# Nanobody variants against HypA

The target is the hydrogenase maturation factor HypA from Frankiaceae.

Target sequence: MHEMGVTTEIVERVSDRLASAAPPGAKVAAVRLEIGRLSGYTAESVRGCFELAAAGTPLEGARLDVTEPAGHGTCRTCGHAVDVADPLATCPSCGGTDLMVQDGQQLRVLGVELAPDAPAANRAGSG

Starting nanobody, numbered sequentially along the chain: QVQLVESGGGLVQAGGSLKVSCAASGRTDDIFTMAWFRQAPGKEREFVSGIRRIIPPFYADSVKGRFTISRDNTKNTVSLQMDSLKPEDTAVYYCAASEALYGGTMHPSSVDYWGQGTQVTVSS

The predicted pose of the binder on its target:
């Protein structure tokens, strides 16, 4: 899988939302990104691609603030709940490898911080 | 609010092929990932295949090499071509959509929107 492809999709999505929700010419100071530990991507790998993907967009020069939560799972052998931090994790209770993963595979944009000159957004139809 | 409508299910003999499709409507701009799940009688709903805009599609191990997911961005349609079908592929197939990007399998709890399902039956 390609970190550049994933990163490009994130940049395009944030850029599209800015075009519809922010003043023209608004710039991004930071993007907050959740990268689940089971996604196959890391903060380090995505940051490398982000600089390239953001060039020439409103996100150029923006900070990428990443959290990397472990997934949650259940051991199919013994039934105990397991925090799953990588794909090779084993059950700490029984040593089993058959884990049912329930989350941790996501990449999610948690928020976007606009540069200091951006006016506060006030969207029509609040309610 | 996103609505997903599946079509294309049916009865087919083992070794045959079938294509199911999913049309998405409503506020689809927030959807990062579309996927197919399936549920056989008495079994849990399981992930089959997922697709995103840019990066390559991904598949459950049980269907790799036999199933191909594709999308038509102009029609907001995702399709699953199922070849070399086996009786164990018999299930209700559900279209699914998420606002998160996924690089591997998905759990049903990660799904934001579900379709109604379409039955696929593979006879021996």
């Amino acid at each position: 899988m390609h970190e550049m492809g994933v990163t490009t999709e994130i940049v395009e999505r944030v850029s599209d939302r800015l075009a519809s929700a922010a003043p023209p010419g608004a710039k991004v100071a930071a993007v907050r990104l959740e990268i689940g530990r089971l996604s196959g991507y890391t903060a380090e790998s995505v940051r490398g691609c982000f600089e390239l993907a953001a060039a020439g967009t409103p996100l150029e020069g923006a900070r990428l603030d990443v959290t990397e939560p472990a997934g949650h799972g259940t051991c199919r052998t013994c039934g105990h709940a397991v925090d799953v931090a990588d794909p090779l994790a084993t059950c700490p209770s029984c040593g089993g490898t058959d884990l049912m993963v329930q989350d941790g595979q996501q990449l999610r944009v948690l928020g976007v911080e606009l540069a200091p000159d951006a006016p506060a957004a006030n969207r029509a139809g609040s309610g | 609010q996103v609505q997903l409508v599946e079509s294309g299910g049916g009865l087919v003999q083992a070794g045959g092929s079938l294509k199911v499709s999913c049309a998405a409507s409503g506020r689809t701009d927030d959807i990062f990932t579309m996927a197919w799940f399936r549920q056989a009688p008495g079994k849990e709903r399981e992930f089959v295949s997922g697709i995103r805009r840019i990066i390559p599609p991904f598949y459950a191990d049980s269907v790799k090499g036999r199933f191909t997911i594709s999308r038509d961005n102009t029609k907001n349609t995702v399709s699953l071509q199922m070849d070399s079908l086996k009786p164990e592929d018999t299930a209700v197939y559900y279209c699914a959509a998420s606002e998160a990007l996924y690089g591997g399998t998905m759990h049903p709890s990660s799904v934001d929107y579900w379709g109604q399902g379409t039955q696929v039956t593979v006879s021996s």

Every structure and outcome here comes from computational prediction, and none has been measured in an experiment.

## The nanobody's CDR loops

Tryptophan in place of Ile54, in CDR2, makes a poorer predicted binder. The isoleucine packs against Thr8 and Glu9 of the target's helix, with a backbone hydrogen bond to Glu9. The variant has no reliable pose, possibly because a broad, rigid indole fits badly against this helix. The starting sequence remains the working design.

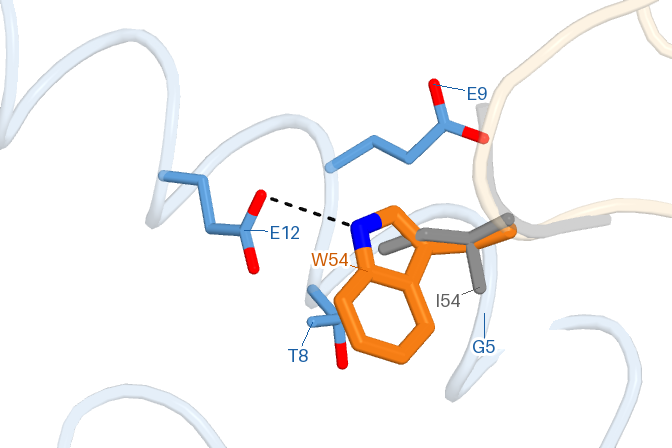
Tryptophan in place of Ile54 near target Gly5, Thr8, Glu9 and Glu12, with the old side chain gray, the new one orange and target residues blue. Here and below, any dashes link polar atoms that lie close in one sampled model; a bond that most other predictions lack is treated as absent in the text.

A variant with asparagine in place of Ala100 and glycine in place of Ser110, both in CDR3, is also a poorer predicted binder. Ala100 only grazes the target's Gln106, Leu107 and Arg108, and Ser110 grazes its Gln102. Such light contacts do not explain why the variant cannot be placed confidently. Neither mutation is kept.

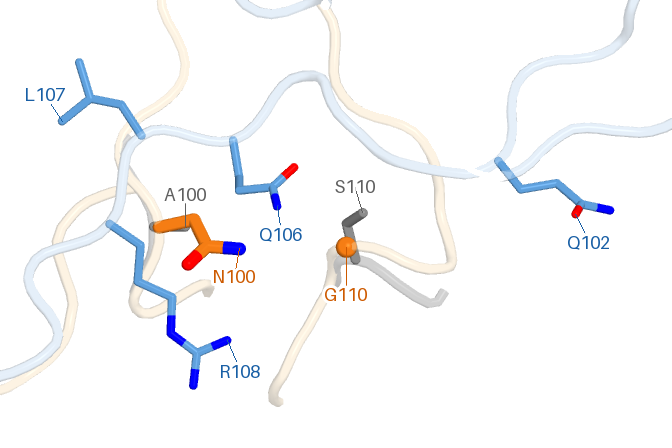
Asparagine in place of Ala100 and glycine in place of Ser110, with target Gln102, Gln106, Leu107 and Arg108.

With glutamate in place of Leu101, the nanobody is a poorer predicted binder. This CDR3 leucine rests on the target's Val6 and Leu107 and pairs backbones with the latter. No dependable pose emerges for glutamate, probably because burying a charge against hydrophobic side chains is costly. Leucine stays.

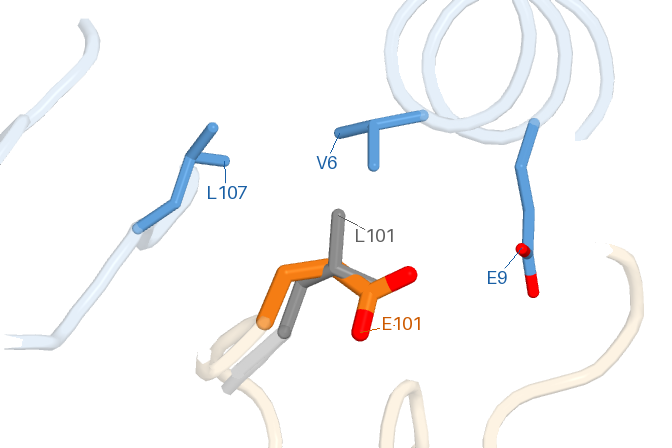
Glutamate in place of Leu101, beside target Val6, Glu9 and Leu107.

Tyrosine in place of Phe32 in CDR1, together with leucine in place of Pro56 in CDR2, gives a far poorer predicted binder. Phe32 lies against the target's Arg13, while Pro56 has no consistent contact. The added hydroxyl may be hard to accommodate, or losing proline may loosen CDR2, but the variant's position is too uncertain to tell. Both are discarded.

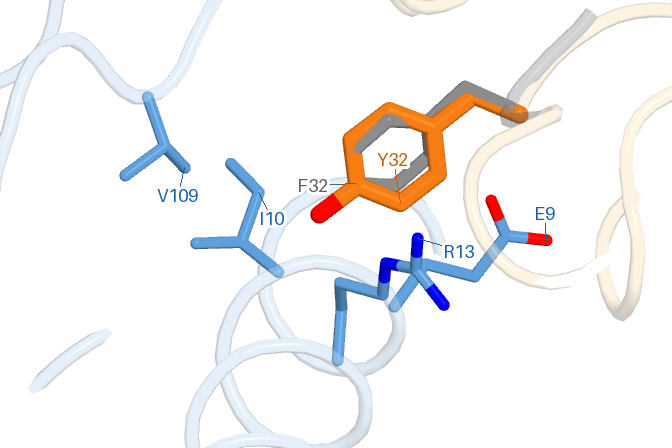
Tyrosine in place of Phe32, among target Glu9, Ile10, Arg13 and Val109.

## CDR3 and the target loop around Gln102

The variant with isoleucine in place of Thr105 and glycine in place of Ser109 is a better predicted binder. Old and new residues at 105 only brush the target's Gln105. Glycine gives up the serine's hydrogen bond to the backbone of target Gln102, while in CDR2 the nanobody's Ile55 gains a backbone hydrogen bond to target Glu9. The nanobody may be settling differently, though neither mutation can be credited alone. Both enter the working design.

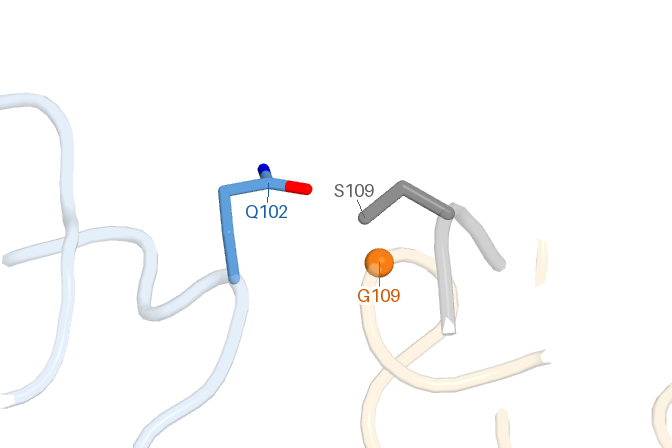
Glycine in place of Ser109, next to target Gln102.

Leucine in place of Ile54, combined with methionine in place of Tyr102, yields a far poorer predicted binder, and is set aside. Ile54 sits on the target's helix, and Tyr102 packs against its Gln105 and Gln106. The variant finds no convincing pose. Altered branching at 54 or the loss of a flat ring at 102 could be responsible.

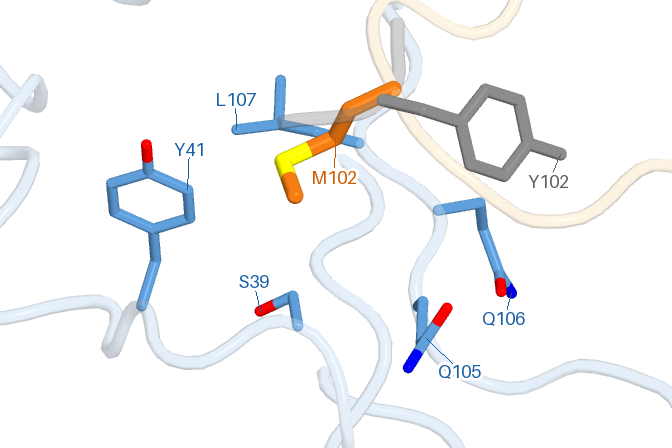
Methionine in place of Tyr102, with target Ser39, Tyr41, Gln105, Gln106 and Leu107.

Aspartate in place of Ser110 produces a better predicted binder. Serine makes only glancing contact with the target's Gln102 and Asp103. Aspartate packs against Asp103, hydrogen-bonds to the backbone of target Gly104, and pairs its own backbone with that of Gln102. A short carboxylate is a good acceptor for backbone amides, which may outweigh having another acid nearby. Asp110 joins the working design.

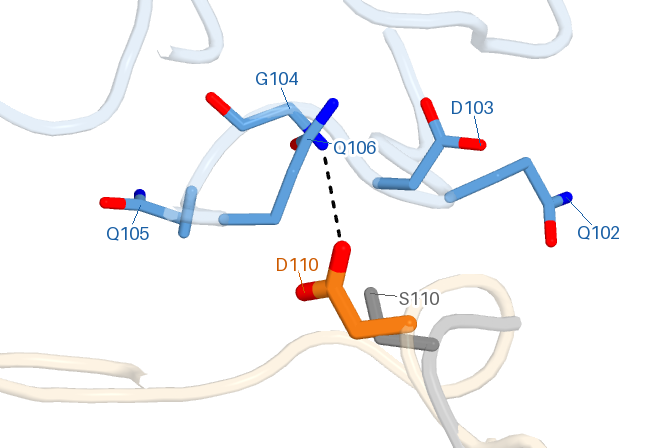
Aspartate in place of Ser110, along target residues Gln102 to Gln106.

With proline in place of Asp110 and threonine in place of Asp112, the result is a far poorer predicted binder. Proline has neither a carboxylate nor a backbone amide hydrogen to offer the target loop, and threonine cannot reproduce Asp112's salt bridge with target Arg108. Either loss could account for the lack of a reliable pose. Both aspartates stay.

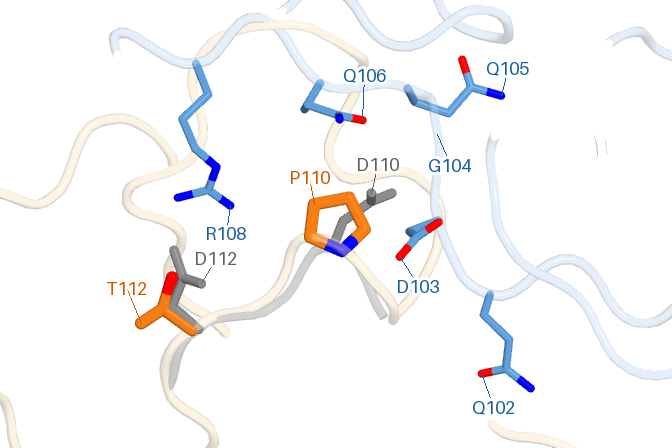
Proline in place of Asp110 and threonine in place of Asp112, overlaid on the working design's pose near target Gln102 to Gln106 and Arg108.

A variant carrying aspartate in place of Gly109 is a far poorer predicted binder. In the working design, this glycine now pairs backbones with the target's Gln102. The variant cannot be placed with confidence. Since the earlier serine was accommodated, aspartate's extra bulk or its charge near target Asp103 is a plausible cause. Glycine is retained.

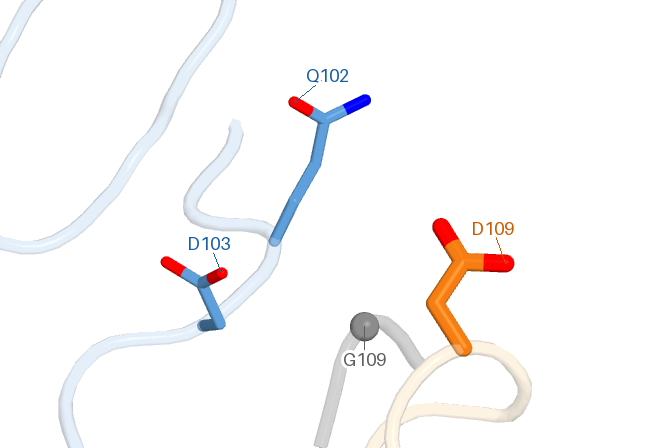
Aspartate in place of Gly109, near target Gln102 and Asp103.

## Contacts along the target's helix

Arginine in place of Ile54, with asparagine in place of Phe58, makes a far better predicted binder. Arginine keeps the packing on target Thr8 and Glu9 and the backbone hydrogen bond to Glu9, reaches Gly5, and turns simple contact with Glu12 into a salt bridge. Its slender, flexible chain and positive tip seem suited to this acidic face. Position 58, also in CDR2, has no lasting contact before or after, though an indirect contribution cannot be excluded.

Nearby, the nanobody's Ile55 and Pro56 gain packing on target His2, and its Arg53 packs on Glu9 while losing a salt bridge to Asp16. Its Tyr102 leaves target Gln106. Both mutations are carried into the working design.

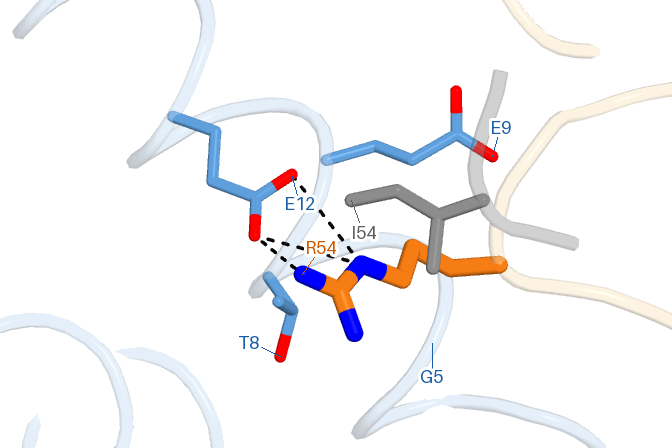
Arginine in place of Ile54, with target Gly5, Thr8, Glu9 and Glu12.

The combination of histidine in place of Phe32 and tyrosine in place of Arg52 is a far poorer predicted binder. Phe32 by now packs against target Glu9, Ile10 and Arg13. Histidine keeps Arg13 and hydrogen-bonds to Glu9 but loses Ile10, while tyrosine forfeits Arg52's faint contact with Glu9. Backbone hydrogen bonds from the nanobody's Ile31, Arg54 and Gly103 also disappear. A polar ring may be a weak substitute for hydrophobic packing, although the mutations are not separated. Neither is adopted.

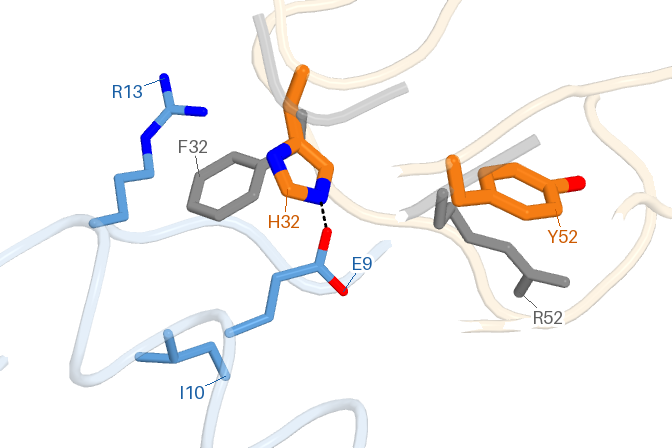
Histidine in place of Phe32 and tyrosine in place of Arg52, by target Glu9, Ile10 and Arg13.

Tyrosine in place of Arg54, alongside arginine in place of Ile105, gives a far poorer predicted binder. Tyrosine still covers the helix, but offers target Glu12 a neutral hydrogen bond instead of a salt bridge and loses the backbone bond to Glu9. Arg105 lacks the backbone hydrogen bond that Ile105 now makes to target Gln105, and the nanobody's Leu101 stops packing on target Leu107. New contacts from its Tyr102 and His107 apparently do not compensate. The working design is unchanged.

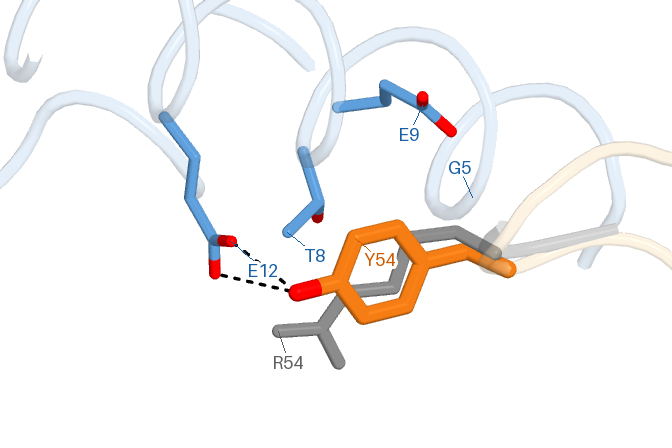
Tyrosine in place of Arg54, against target Gly5, Thr8, Glu9 and Glu12.

## The target's strand and neighbouring surfaces

With phenylalanine in place of Ala100 and tyrosine in place of Leu101, the nanobody is a far poorer predicted binder. Ala100 now packs on target Arg108, and Leu101 nestles among Val6, Glu9, Ile10 and Leu107, bridging the target's helix and strand. No trustworthy pose results, suggesting that adjacent aromatic rings overfill this space. Both are dropped.

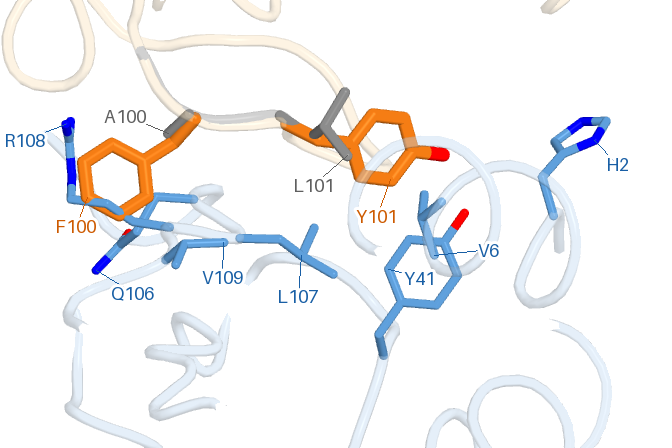
Phenylalanine in place of Ala100 and tyrosine in place of Leu101, overlaid on the working design's pose near target Val6, Tyr41, Leu107 and Arg108.

Leucine in place of Ile105, plus asparagine in place of Asp112, also makes a far poorer predicted binder. Leucine loses the backbone hydrogen bond to target Gln105. Asparagine, similar in shape to aspartate but uncharged, loses the salt bridge to target Arg108 and all regular contact. Farther off, the nanobody's Arg53 ends up near the like-charged target Arg13. The missing charge at 112 is a likely contributor, though not isolated. Neither mutation is kept.

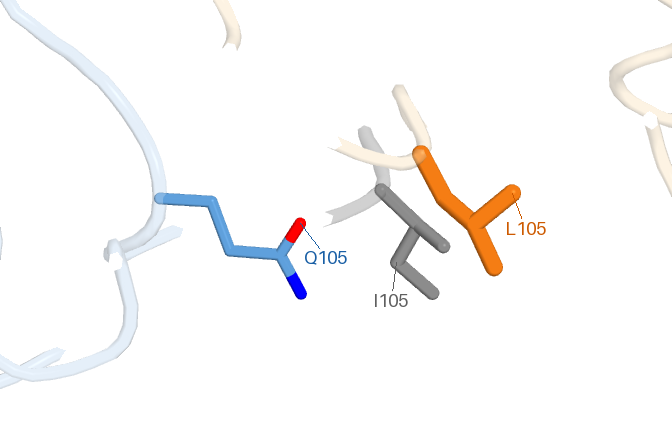
Leucine in place of Ile105, beside target Gln105.

The variant with arginine in place of Ile105 and glutamate in place of Asp110 is a far poorer predicted binder. Local contacts do not explain this: arginine preserves the backbone bond to target Gln105, and glutamate keeps aspartate's contacts while adding packing and hydrogen bonds with Gln105. Elsewhere, the nanobody's framework Glu44 loses its salt bridge to target Arg76 and its packing on Met100, and its Arg53 approaches target Arg13. The longer side chains may shift the whole nanobody. Ile105 and Asp110 remain.

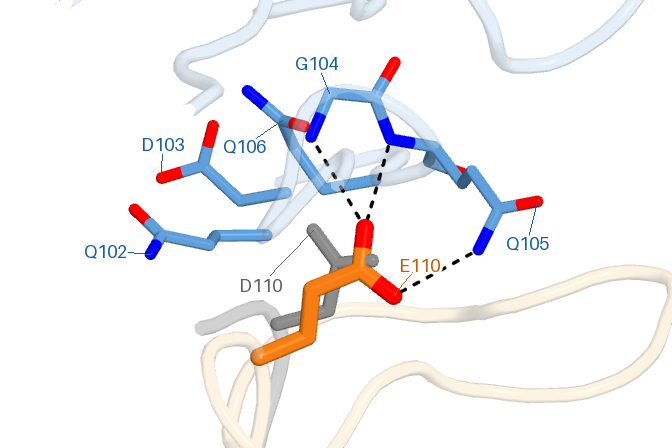
Glutamate in place of Asp110, along target residues Gln102 to Gln106.

Aspartate in place of Phe32, paired with arginine in place of Gly104, yields a far poorer predicted binder and is not retained. The variant has no reliable pose. Aspartate removes the ring from target Ile10 and puts an acid near Glu9, while arginine could crowd the spot where Gly104's backbone bonds to target Gln105.

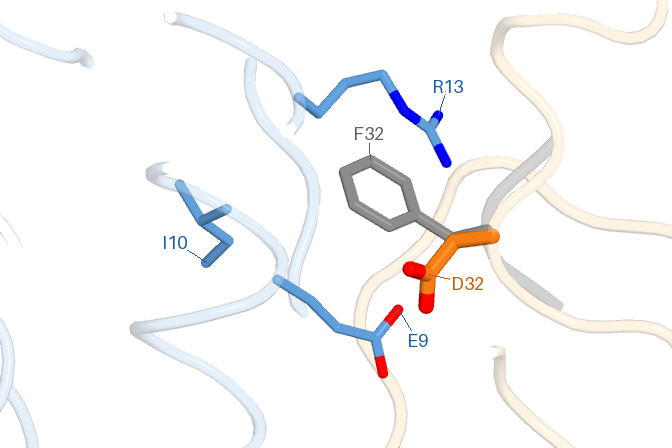
Aspartate in place of Phe32, overlaid on the working design's pose near target Glu9, Ile10 and Arg13.

## What HypA wants from a binder

The best design overall carries Arg54, Asn58, Ile105, Gly109 and Asp110. It is a far better predicted binder than the start, with a confidently modelled interface.

Final sequence: QVQLVESGGGLVQAGGSLKVSCAASGRTDDIFTMAWFRQAPGKEREFVSGIRRRIPPNYADSVKGRFTISRDNTKNTVSLQMDSLKPEDTAVYYCAASEALYGGIMHPGDVDYWGQGTQVTVSS

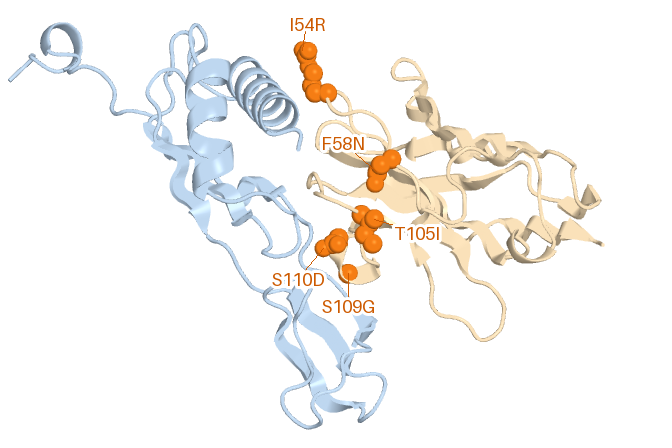
The whole final complex, with the target pale blue, the nanobody pale orange and side chains that differ from the start as orange spheres.

Along the target's helix, the predictions favor hydrophobic packing flanked by complementary charges. The nanobody's Phe32 and Leu101 cover target Ile10, with Leu101 and Ile55 on Val6. Its Arg53 and Arg54 pair with target Glu12, its Asp30 pairs with Arg17, and the CDR1 backbone holds Arg13.

Along the target's loop from Gln102 to Gln105, they favor close backbone contact through the nanobody's Gly103, Gly104, Ile105 and Gly109, with Tyr102 and His107 packing alongside and a short acid at 110. The nanobody's Asp112 and Glu44 supply negative partners for target Arg108 and Arg76.

The predictions argue against tryptophan at nanobody position 54 and acids at 101 or 109. More tentatively, since these mutations come in pairs, they disfavor replacing Phe32, enlarging residues 100, 101 or 104, lengthening Asp110 and neutralizing Asp112.